# Designing an antibody against UPF0235 protein ESZ00_16830

The target is the Silvibacterium UPF0235 protein ESZ00_16830, and the binder is an antibody Fv, numbered sequentially along each chain. All structures and outcomes here are computed, and none has been tested in the laboratory.

Target sequence: MRDEPGGVTIAVRVTPRASRSKITGIYEDPDGARVKIALAAPPVDGKANDALLAFMADVLGVPRSTVTLVAGDTSRSKRLRVAGILARDVCALLDRR

Starting design: VH: QVQLVQSGAEVKKPGASVKVSCKASGYSIDDGKVHWVRQAPGQGLEWIGEFLDFFDEPNYNEKFKSKATMTVDTSTNTAYMELSSLRSEDTAVYYCASVIREGGYFSRAYWGQGTLVTVSS VL: DIQMTQSPSSLSASVGDRVTITCSASSSVSLLYWYQQKPGKAPKLLIYDASNLQSGVPSRFSGSGSGTDYTFTISSLQPEDIATYYCQQKRLRTYTFGQGTKVEIK

Predicted structure:
């Protein structure tokens, strides 16, 4: 997760076709930490991306309109931007503890 | 058709514990977040916490972190809240409520009937 | 923590009057809800996301506002609207109720 002007960018890894949407963990890779997400959505790109943004808005307790897809439109590895919050706020909400 | 039914009123002595149940019907309790809210006699509403479906973990109001323990049993479609070390100021009606997101940007909230917990010597 | 202050604490109005209740937050909130609670009953959600009317709620109820200042309005008070009304804020998975506004008929 990375602070940027006016918000934060979050790296995620998405597994579609889950029975329920869940945060399944956080893992490290060479590019930094990623949030793992099981997503209850069909693997149709437009619908899966919309479901992902809505899910992250729910998780963070922010309006849906503040969450946008920045990269990974057709990839399971995606980057999201959330306006009006800080990386420390996201870490506190997603802290595995 | 959606309904939350809570366990009956309890009378407890100071220092005791109580476990309030909240059984859901008409939907799976996994499809929403279960909140707990209390209201002391003649007072306003106070948020205790929520059970987070996306973590399968509770998220407590800091004030209640050492008082309340929230769990969900999906096999019985029932949420529970246990209150420990009861004191007279814990006398209140305790509500469960489920917030369900339906296909978009609106949500519905369903409330249990409330459970009166009275703490007296 | 965000503090929510409702104003007024109580009011008395005649049938047909326009009733306005405000909620002020100590800092910006993400989402705001309005609840109605009749005596002896559980609260009922009327308005979500500041201005969206819940299904089945009469159109005389409305809400507006953003940031720290929110308004709830009953355009024409009816006898069945006697209740206590609460705002509730949500920010970063933290929820806070206002202290409530008791509405009575003169």
């Amino acid at each position: 997760m990375r602070d940027e002007p006016g918000g934060v960018t979050i790296a995620v890894r998405v597994t579609p076709r889950a029975s329920r949407s869940k945060i399944t963990g956080i893992y490290e890779d060479p590019d930094g930490a990623r949030v793992k997400i099981a997503l209850a959505a069909p693997p149709v790109d437009g619908k899966a991306n919309d479901a992902l943004l809505a899910f992250m808005a729910d998780v963070l307790g922010v309006p849906r309109s503040t969450v946008t897809l920045v990269a990974g439109d057709t990839s399971r590895s995606k980057r999201l931007r959330v306006a009006g919050i800080l990386a420390r706020d996201v870490c506190a909400l997603l802290d595995r503890r | 058709q959606v309904q939350l039914v809570q366990s009956g009123a309890e009378v407890k002595k100071p220092g005791a514990s109580v476990k309030v149940s909240c059984k859901a019907s008409g939907y799976s309790i996994d499809d929403g977040k279960v909140h707990w809210v209390r209201q002391a006699p003649g007072q306003g509403l106070e948020w205790i916490g929520e059970f987070l479906d996306f973590f399968d973990e509770p998220n407590y109001n800091e004030k209640f972190k050492s008082k309340a323990t929230m769990t969900v049993d999906t096999s019985t479609n029932t949420a529970y809240m246990e209150l420990s070390s009861l004191r007279s100021e814990d006398t209140a009606v305790y509500y469960c409520a489920s917030v369900i997101r339906e296909g978009g940007y609106f949500s519905r909230a369903y409330w249990g009937q409330g459970t009166l917990v009275t703490v007296s010597s | 923590d965000i503090q929510m202050t409702q104003s007024p604490s109580s009011l008395s109005a005649s049938v047909g009057d326009r009733v306005t209740i405000t909620c002020s937050a100590s800092s910006s909130v993400s989402l705001l809800y309005w609840y109605q609670q009749k005596p002896g009953k559980a609260p009922k959600l009327l308005i979500y996301d500041a201005s969206n009317l819940q299904s089945g709620v009469p159109s005389r109820f409305s809400g507006s506002g953003s940031g720290t200042d929110y308004t709830f309005t009953i355009s024409s008070l009816q006898p069945e609207d006697i209740a206590t009304y609460y705002c509730q804020q949500k920010r970063l998975r933290t929820y806070t109720f206002g202290q409530g506004t008791k509405v009575e008929i003169k």

The heavy chain meets the target through two loops. In CDR-H1, Asp30 and Asp31 form salt bridges with target Arg20, and Lys33 forms one with target Asp58. In CDR-H2, Asp53 and Asp56 engage target Lys22, while Phe54 and Phe55 cover a hydrophobic patch around target Ile23. Light-chain CDR-L3 lies against target Asp58, Gly61, Asp89 and Leu93.

Each variant is built on, and compared with, the best design so far, called the reference.

## Heavy-chain Phe54Met

Can a flexible hydrophobic side chain replace this CDR-H2 ring?

Result: The variant scores far below the reference. Heavy-chain Phe54 makes a backbone hydrogen bond with target Ile23 and rests against target Phe55, Asp58 and Val59 on a helix. With methionine, no reliable complex is predicted, suggesting that shape matters here as well as hydrophobicity.

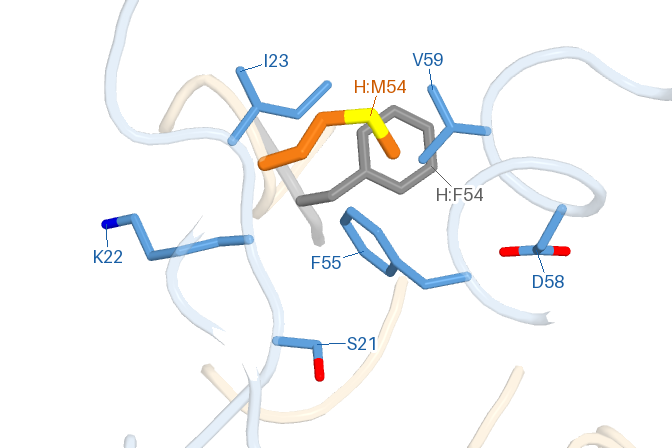
Heavy-chain Phe54Met near target Ile23, Phe55, Asp58 and Val59, with the old side chain gray, the new one orange and target residues blue. In every panel, a dashed line is a polar contact in that particular model; the text follows the consensus of the predictions, so the two can differ.

## Heavy-chain Lys33Arg

What happens when one positive side chain replaces another in CDR-H1?

Result: The predicted effect is negative. Heavy-chain Lys33 pairs with target Asp58, whereas the variant's placement is uncertain. Arginine keeps the charge, so the contacts do not explain the drop.

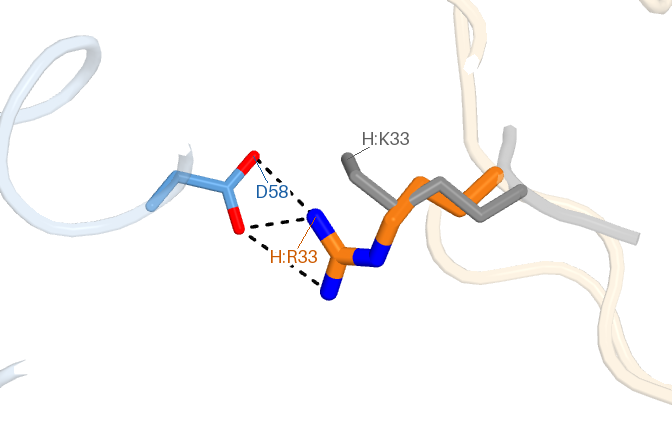
Heavy-chain Lys33Arg beside target Asp58.

## Light-chain Leu31Phe

How does an aromatic ring fare at this CDR-L1 position?

Result: The variant scores above the reference and takes its place. Light-chain Leu31 has no consistent target contact, but phenylalanine reaches target Val62 and Pro63, plausibly because its broad face suits these nonpolar loop residues. Light-chain Leu92 also gains a backbone hydrogen bond with target Gly61, and light-chain Arg93 settles against target Val59.

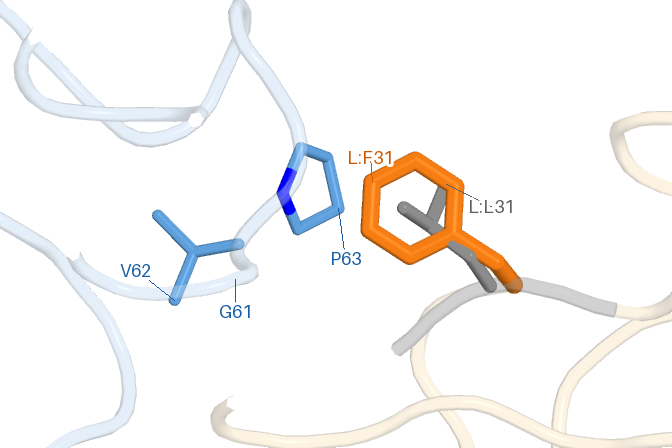
Light-chain Leu31Phe with target Gly61, Val62 and Pro63.

## Heavy-chain Asp30Leu and Phe54Leu, light-chain Arg91Lys

What comes of two new leucines and a shorter positive side chain?

Result: The predicted effect is strongly negative, and no dependable pose emerges. Leucine cannot reproduce heavy-chain Asp30's salt bridge with target Arg20 or the flat ring of heavy-chain Phe54. Light-chain Arg91, which hydrogen-bonds to the target Gly84 backbone, changes too, so no single cause can be assigned.

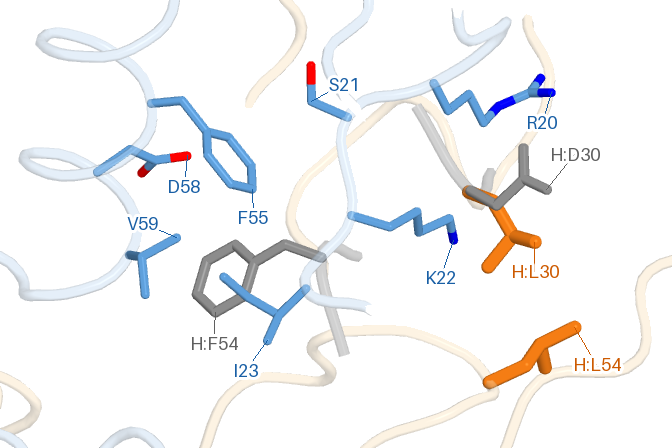
Heavy-chain Phe54Leu and Asp30Leu, overlaid on the reference pose, near target Arg20, Ile23, Phe55 and Val59.

## Heavy-chain Ser28Tyr, Phe54Ile and Glu57Asp

How do a larger residue in CDR-H1 and two smaller ones in CDR-H2 combine?

Result: This variant scores well below the reference. In the reference, heavy-chain Ser28 hydrogen-bonds to target Arg20, and heavy-chain Glu57 grazes target Arg96 and Arg97. The variant cannot be placed with confidence. Losing the heavy-chain Phe54 ring is a plausible cause, though the other mutations may contribute.

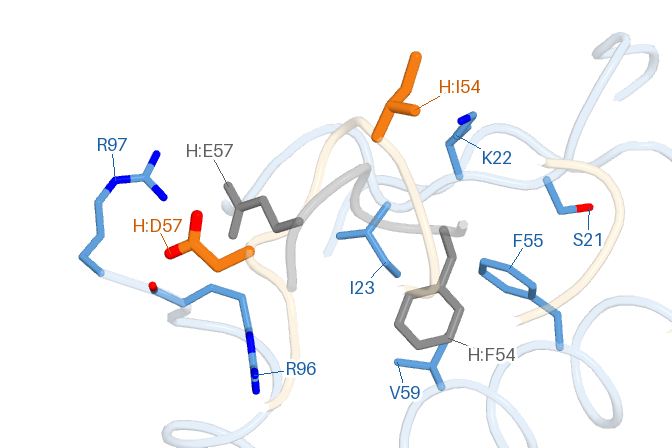
Heavy-chain Phe54Ile and Glu57Asp, overlaid on the reference pose, near target Ile23, Phe55, Arg96 and Arg97.

## Heavy-chain Asp30Glu, Phe55Leu and Asp56Tyr

What follows from lengthening an acid, trimming one ring and adding another?

Result: The predicted effect is large and negative, with no trustworthy pose. In the reference, these positions contact target Arg20, target Ile23 and Leu94, and target Lys22, respectively. Only Asp56Tyr removes a charge needed for a salt bridge, making it a suspect, but it is not tested alone.

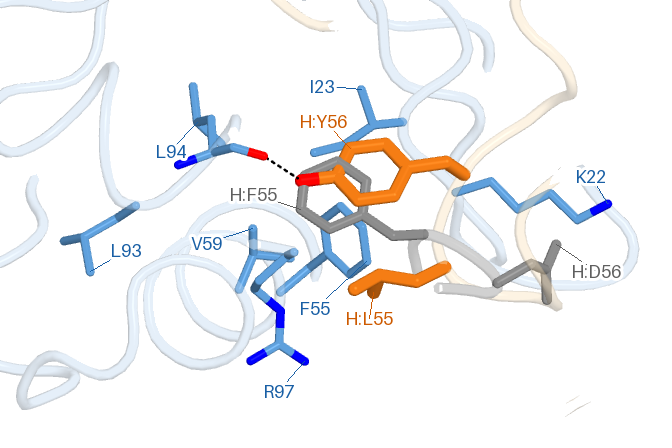
Heavy-chain Phe55Leu and Asp56Tyr near target Lys22, Ile23 and Leu94.

## Light-chain Ser30Asn

Does a slightly larger polar residue matter in CDR-L1?

Result: The variant scores about level with the reference, which is retained. Serine and asparagine both sit against target Pro63, so the amide seems to add little. Light-chain Arg93 loses its contact with target Val59 without an evident cost.

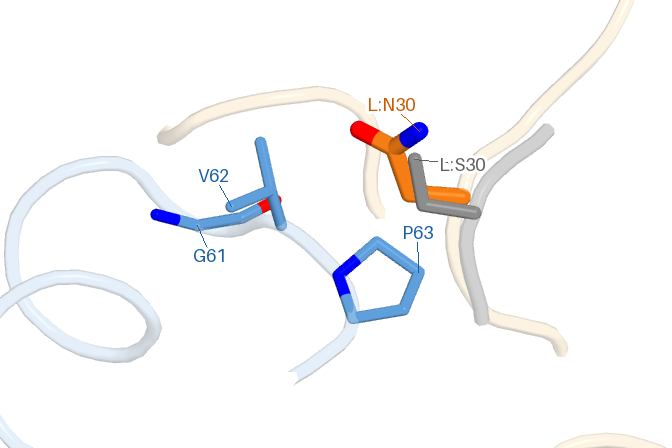
Light-chain Ser30Asn with target Gly61, Val62 and Pro63.

## Heavy-chain Lys33Gln and Phe54Trp, light-chain Ser30Arg

What if one charge is removed, another added and a ring enlarged?

Result: The variant falls far below the reference, and its pose is unresolved. Neutral glutamine cannot form heavy-chain Lys33's salt bridge with target Asp58. Tryptophan may crowd the target helix, and arginine adds bulk beside target Pro63. These effects cannot be separated.

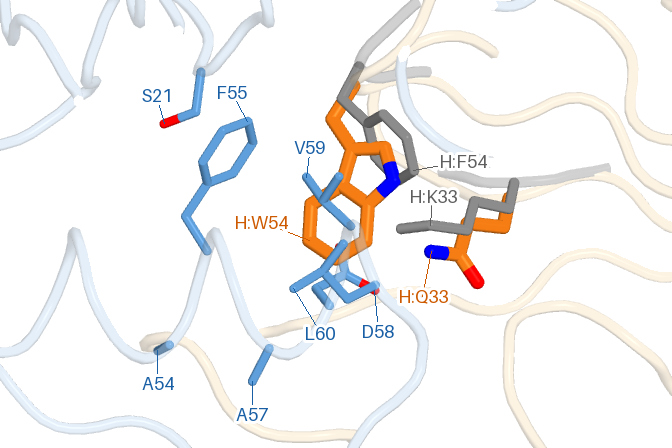
Heavy-chain Phe54Trp and Lys33Gln, overlaid on the reference pose, near target Phe55, Asp58 and Val59.

## Heavy-chain Leu52Phe

What does a ring do at this position in CDR-H2?

Result: The predicted effect is sharply negative. Heavy-chain Leu52 only brushes target Arg96, yet the variant has no convincing pose. So light a contact does not explain the loss; leucine may help shape the loop.

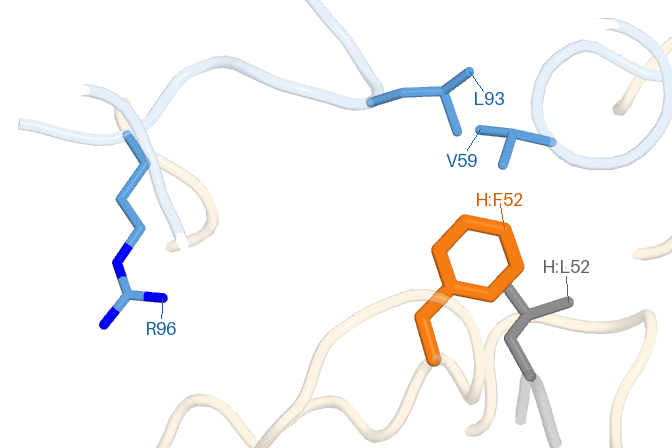
Heavy-chain Leu52Phe near target Val59, Leu93 and Arg96.

## Heavy-chain Glu57Gly

How does CDR-H2 respond to losing this side chain?

Result: The variant scores far below the reference, with no settled pose. Heavy-chain Glu57 has only marginal contact with target Arg96 and Arg97. Its charge may still complement those arginines, and glycine may also loosen the loop.

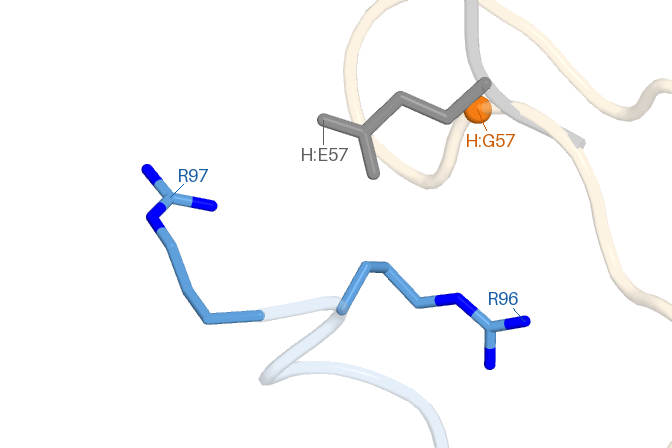
Heavy-chain Glu57Gly, overlaid on the reference pose, near target Arg96 and Arg97.

## Heavy-chain Asn59Tyr

Can a hydroxyl-bearing ring stand in for an amide in CDR-H2?

Result: The predicted effect is heavily negative. Heavy-chain Asn59 hydrogen-bonds to target Arg96, while the variant yields no credible complex. Tyrosine can also form hydrogen bonds, but its length and bulk probably fit this spot poorly.

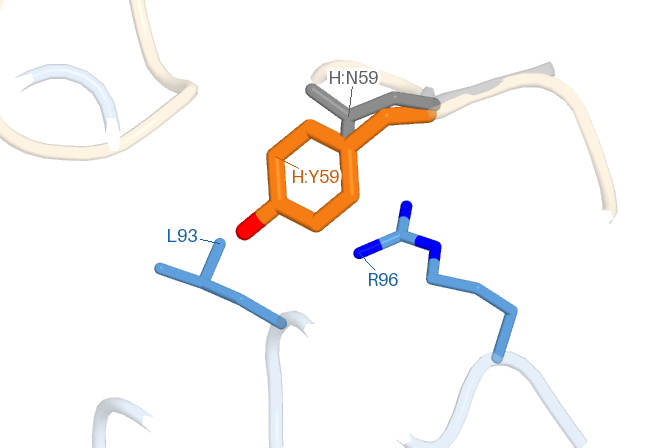
Heavy-chain Asn59Tyr, overlaid on the reference pose, near target Leu93 and Arg96.

## Heavy-chain Leu52Ile

Does it matter where this side chain branches?

Result: The variant scores far below the reference and lacks a reliable pose. Again, heavy-chain Leu52's faint contact with target Arg96 offers no explanation. Since both phenylalanine and isoleucine fare poorly, the loop may depend on leucine's particular shape.

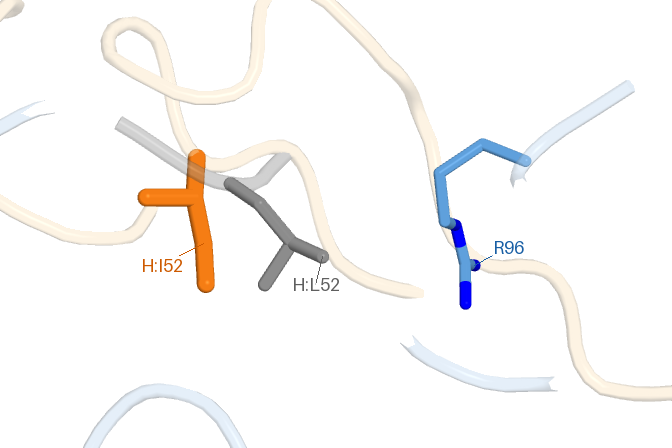
Heavy-chain Leu52Ile, overlaid on the reference pose, near target Arg96.

## Heavy-chain Asp30Glu

What does a longer acid in CDR-H1 do on its own?

Result: The predicted effect is positive, and this variant becomes the reference. Like aspartate, glutamate lies against target Arg20 and forms a salt bridge with it. The extra carbon may ease the pairing, although the unchanged contacts do not establish why it helps.

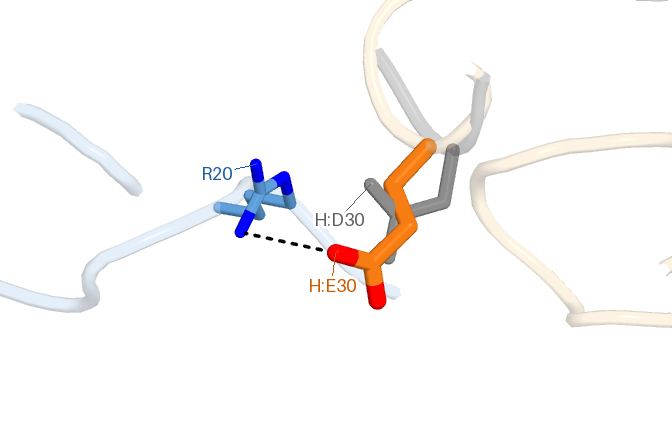
Heavy-chain Asp30Glu beside target Arg20.

## Heavy-chain Lys33Tyr

How does an aromatic residue fare in place of this CDR-H1 lysine?

Result: The score drops far below the reference, and the binder's position becomes uncertain. Tyrosine cannot replace heavy-chain Lys33's salt bridge with target Asp58, which suggests that positive charge is valuable here.

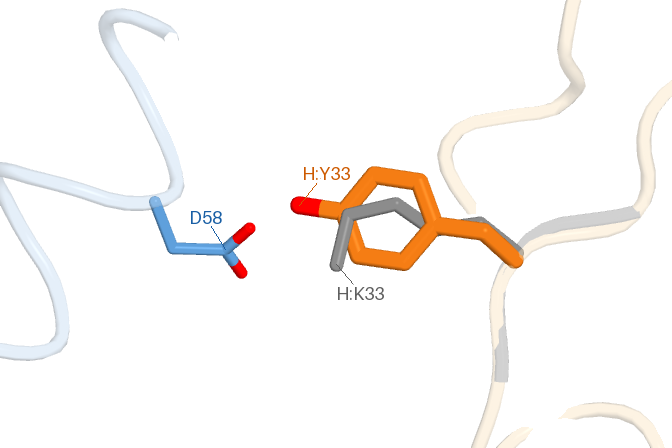
Heavy-chain Lys33Tyr, overlaid on the reference pose, near target Asp58.

## Heavy-chain Lys33Arg and Phe55Leu, light-chain Arg91Tyr

What happens when two previously tried mutations join a change in CDR-L3?

Result: The variant scores above the reference, and all three mutations are carried forward. Heavy-chain Arg33 keeps the salt bridge with target Asp58. Heavy-chain Leu55 holds on to target Ile23 but gives up the ring's contacts with target Leu94 and Arg96. Light-chain Arg91 now only skims target Gly61 and Gly84, and its replacement skims just Gly84.

Around target Asp58, heavy-chain Arg101 in CDR-H3 gains a salt bridge, light-chain Arg93 loses one, and heavy-chain Asp53 no longer presents a nearby negative charge. This rearrangement may ease repulsion, but no single mutation can take the credit. Lys33Arg alone scores below an earlier reference, so its effect appears to depend on context.

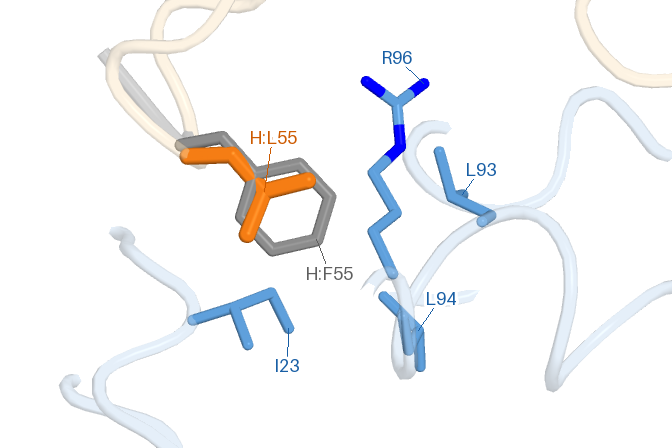
Heavy-chain Phe55Leu near target Ile23, Leu93, Leu94 and Arg96.

## Heavy-chain Phe54His

Can a smaller, polar ring serve in CDR-H2?

Result: The predicted effect is strongly negative, leaving no dependable pose. Heavy-chain Phe54 bonds to the target Ile23 backbone and nestles against target Phe55 and Val59. Histidine's polar ring probably matches this oily surface poorly.

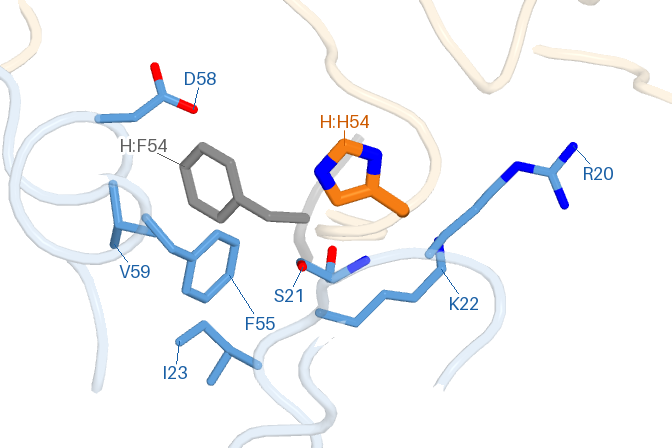
Heavy-chain Phe54His, overlaid on the reference pose, near target Ile23, Phe55 and Val59.

## Heavy-chain Asp31Tyr and Glu57Ser, light-chain Leu92Arg

What results from removing two acids and adding an arginine?

Result: The variant scores far below the reference and cannot be reliably positioned. In the reference, heavy-chain Asp31 and Glu57 form salt bridges with target Arg20 and Arg96, respectively, which neutral replacements cannot make. Light-chain Leu92 lies against target Asp89 and bonds to the target Gly61 backbone. Any of the changes could contribute.

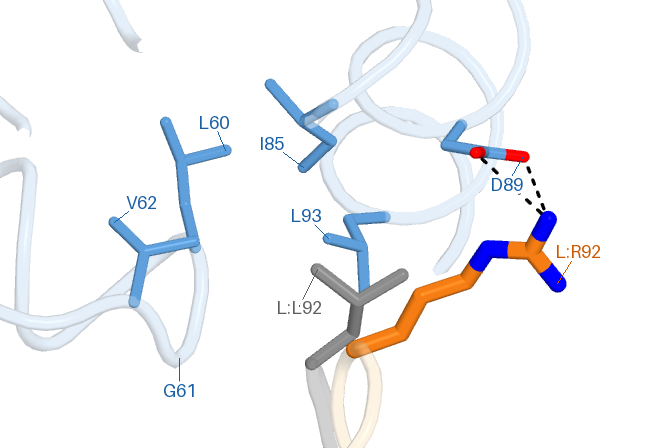
Light-chain Leu92Arg near target Gly61, Asp89 and Leu93.

## Heavy-chain Gly104Ala

What does an added methyl group do in CDR-H3?

Result: The predicted effect is neutral, and the reference stands. Neither residue makes steady contact with the target, which fits the lack of change.

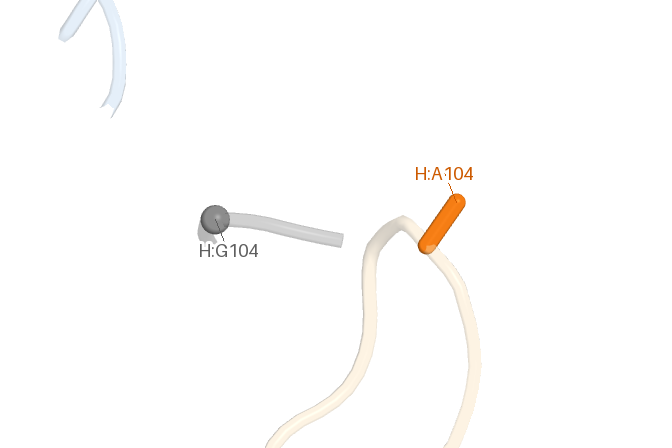
Heavy-chain Gly104Ala, with the old binder overlaid on the new pose and no target residue close enough to draw.

## What this target wants from a binder

The best design carries heavy-chain Asp30Glu, Lys33Arg and Phe55Leu with light-chain Leu31Phe and Arg91Tyr. It scores far above the start, and its interface is predicted with confidence.

Final design: VH: QVQLVQSGAEVKKPGASVKVSCKASGYSIEDGRVHWVRQAPGQGLEWIGEFLDFLDEPNYNEKFKSKATMTVDTSTNTAYMELSSLRSEDTAVYYCASVIREGGYFSRAYWGQGTLVTVSS VL: DIQMTQSPSSLSASVGDRVTITCSASSSVSFLYWYQQKPGKAPKLLIYDASNLQSGVPSRFSGSGSGTDYTFTISSLQPEDIATYYCQQKYLRTYTFGQGTKVEIK

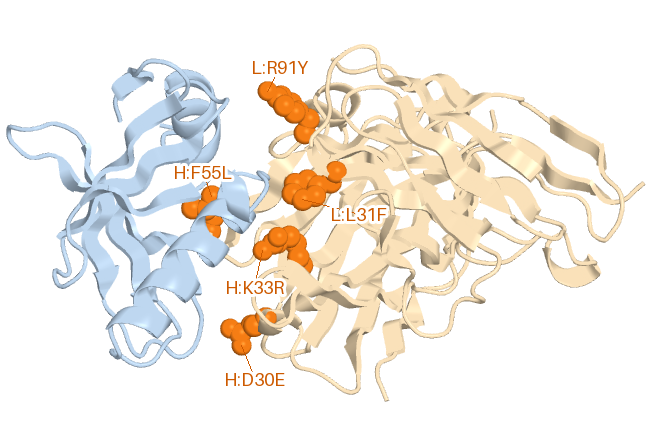
The whole final complex, with the target pale blue, the binder pale orange and side chains that differ from the start as orange spheres.

The predictions favor a hydrophobic center ringed by matched charges. Heavy-chain Phe54 pairs its backbone with the target strand at Ile23 and sets its ring against target Phe55 and Val59. Beside it, heavy-chain Leu55 suffices to cover target Ile23 in the final combination. Light-chain Phe31 adds nonpolar contact with target Val62 and Pro63, while light-chain Leu92 and Arg93 hydrogen-bond to the target backbone at Gly61 and Asp58.

Around this center, the predictions favor heavy-chain acids: Glu30 and Asp31 for target Arg20, Asp56 for target Lys22, and Glu57 for target Arg96. Target Asp58 is best met by positive side chains, here heavy-chain Arg33 and Arg101.

They argue against replacing heavy-chain Phe54, since every variant that does so scores far lower, and against neutralizing the salt-bridging residues, although several of those changes are tested only in combination. They also favor keeping heavy-chain Leu52 and Asn59: in CDR-H2, even a residue with little target contact can be costly to change.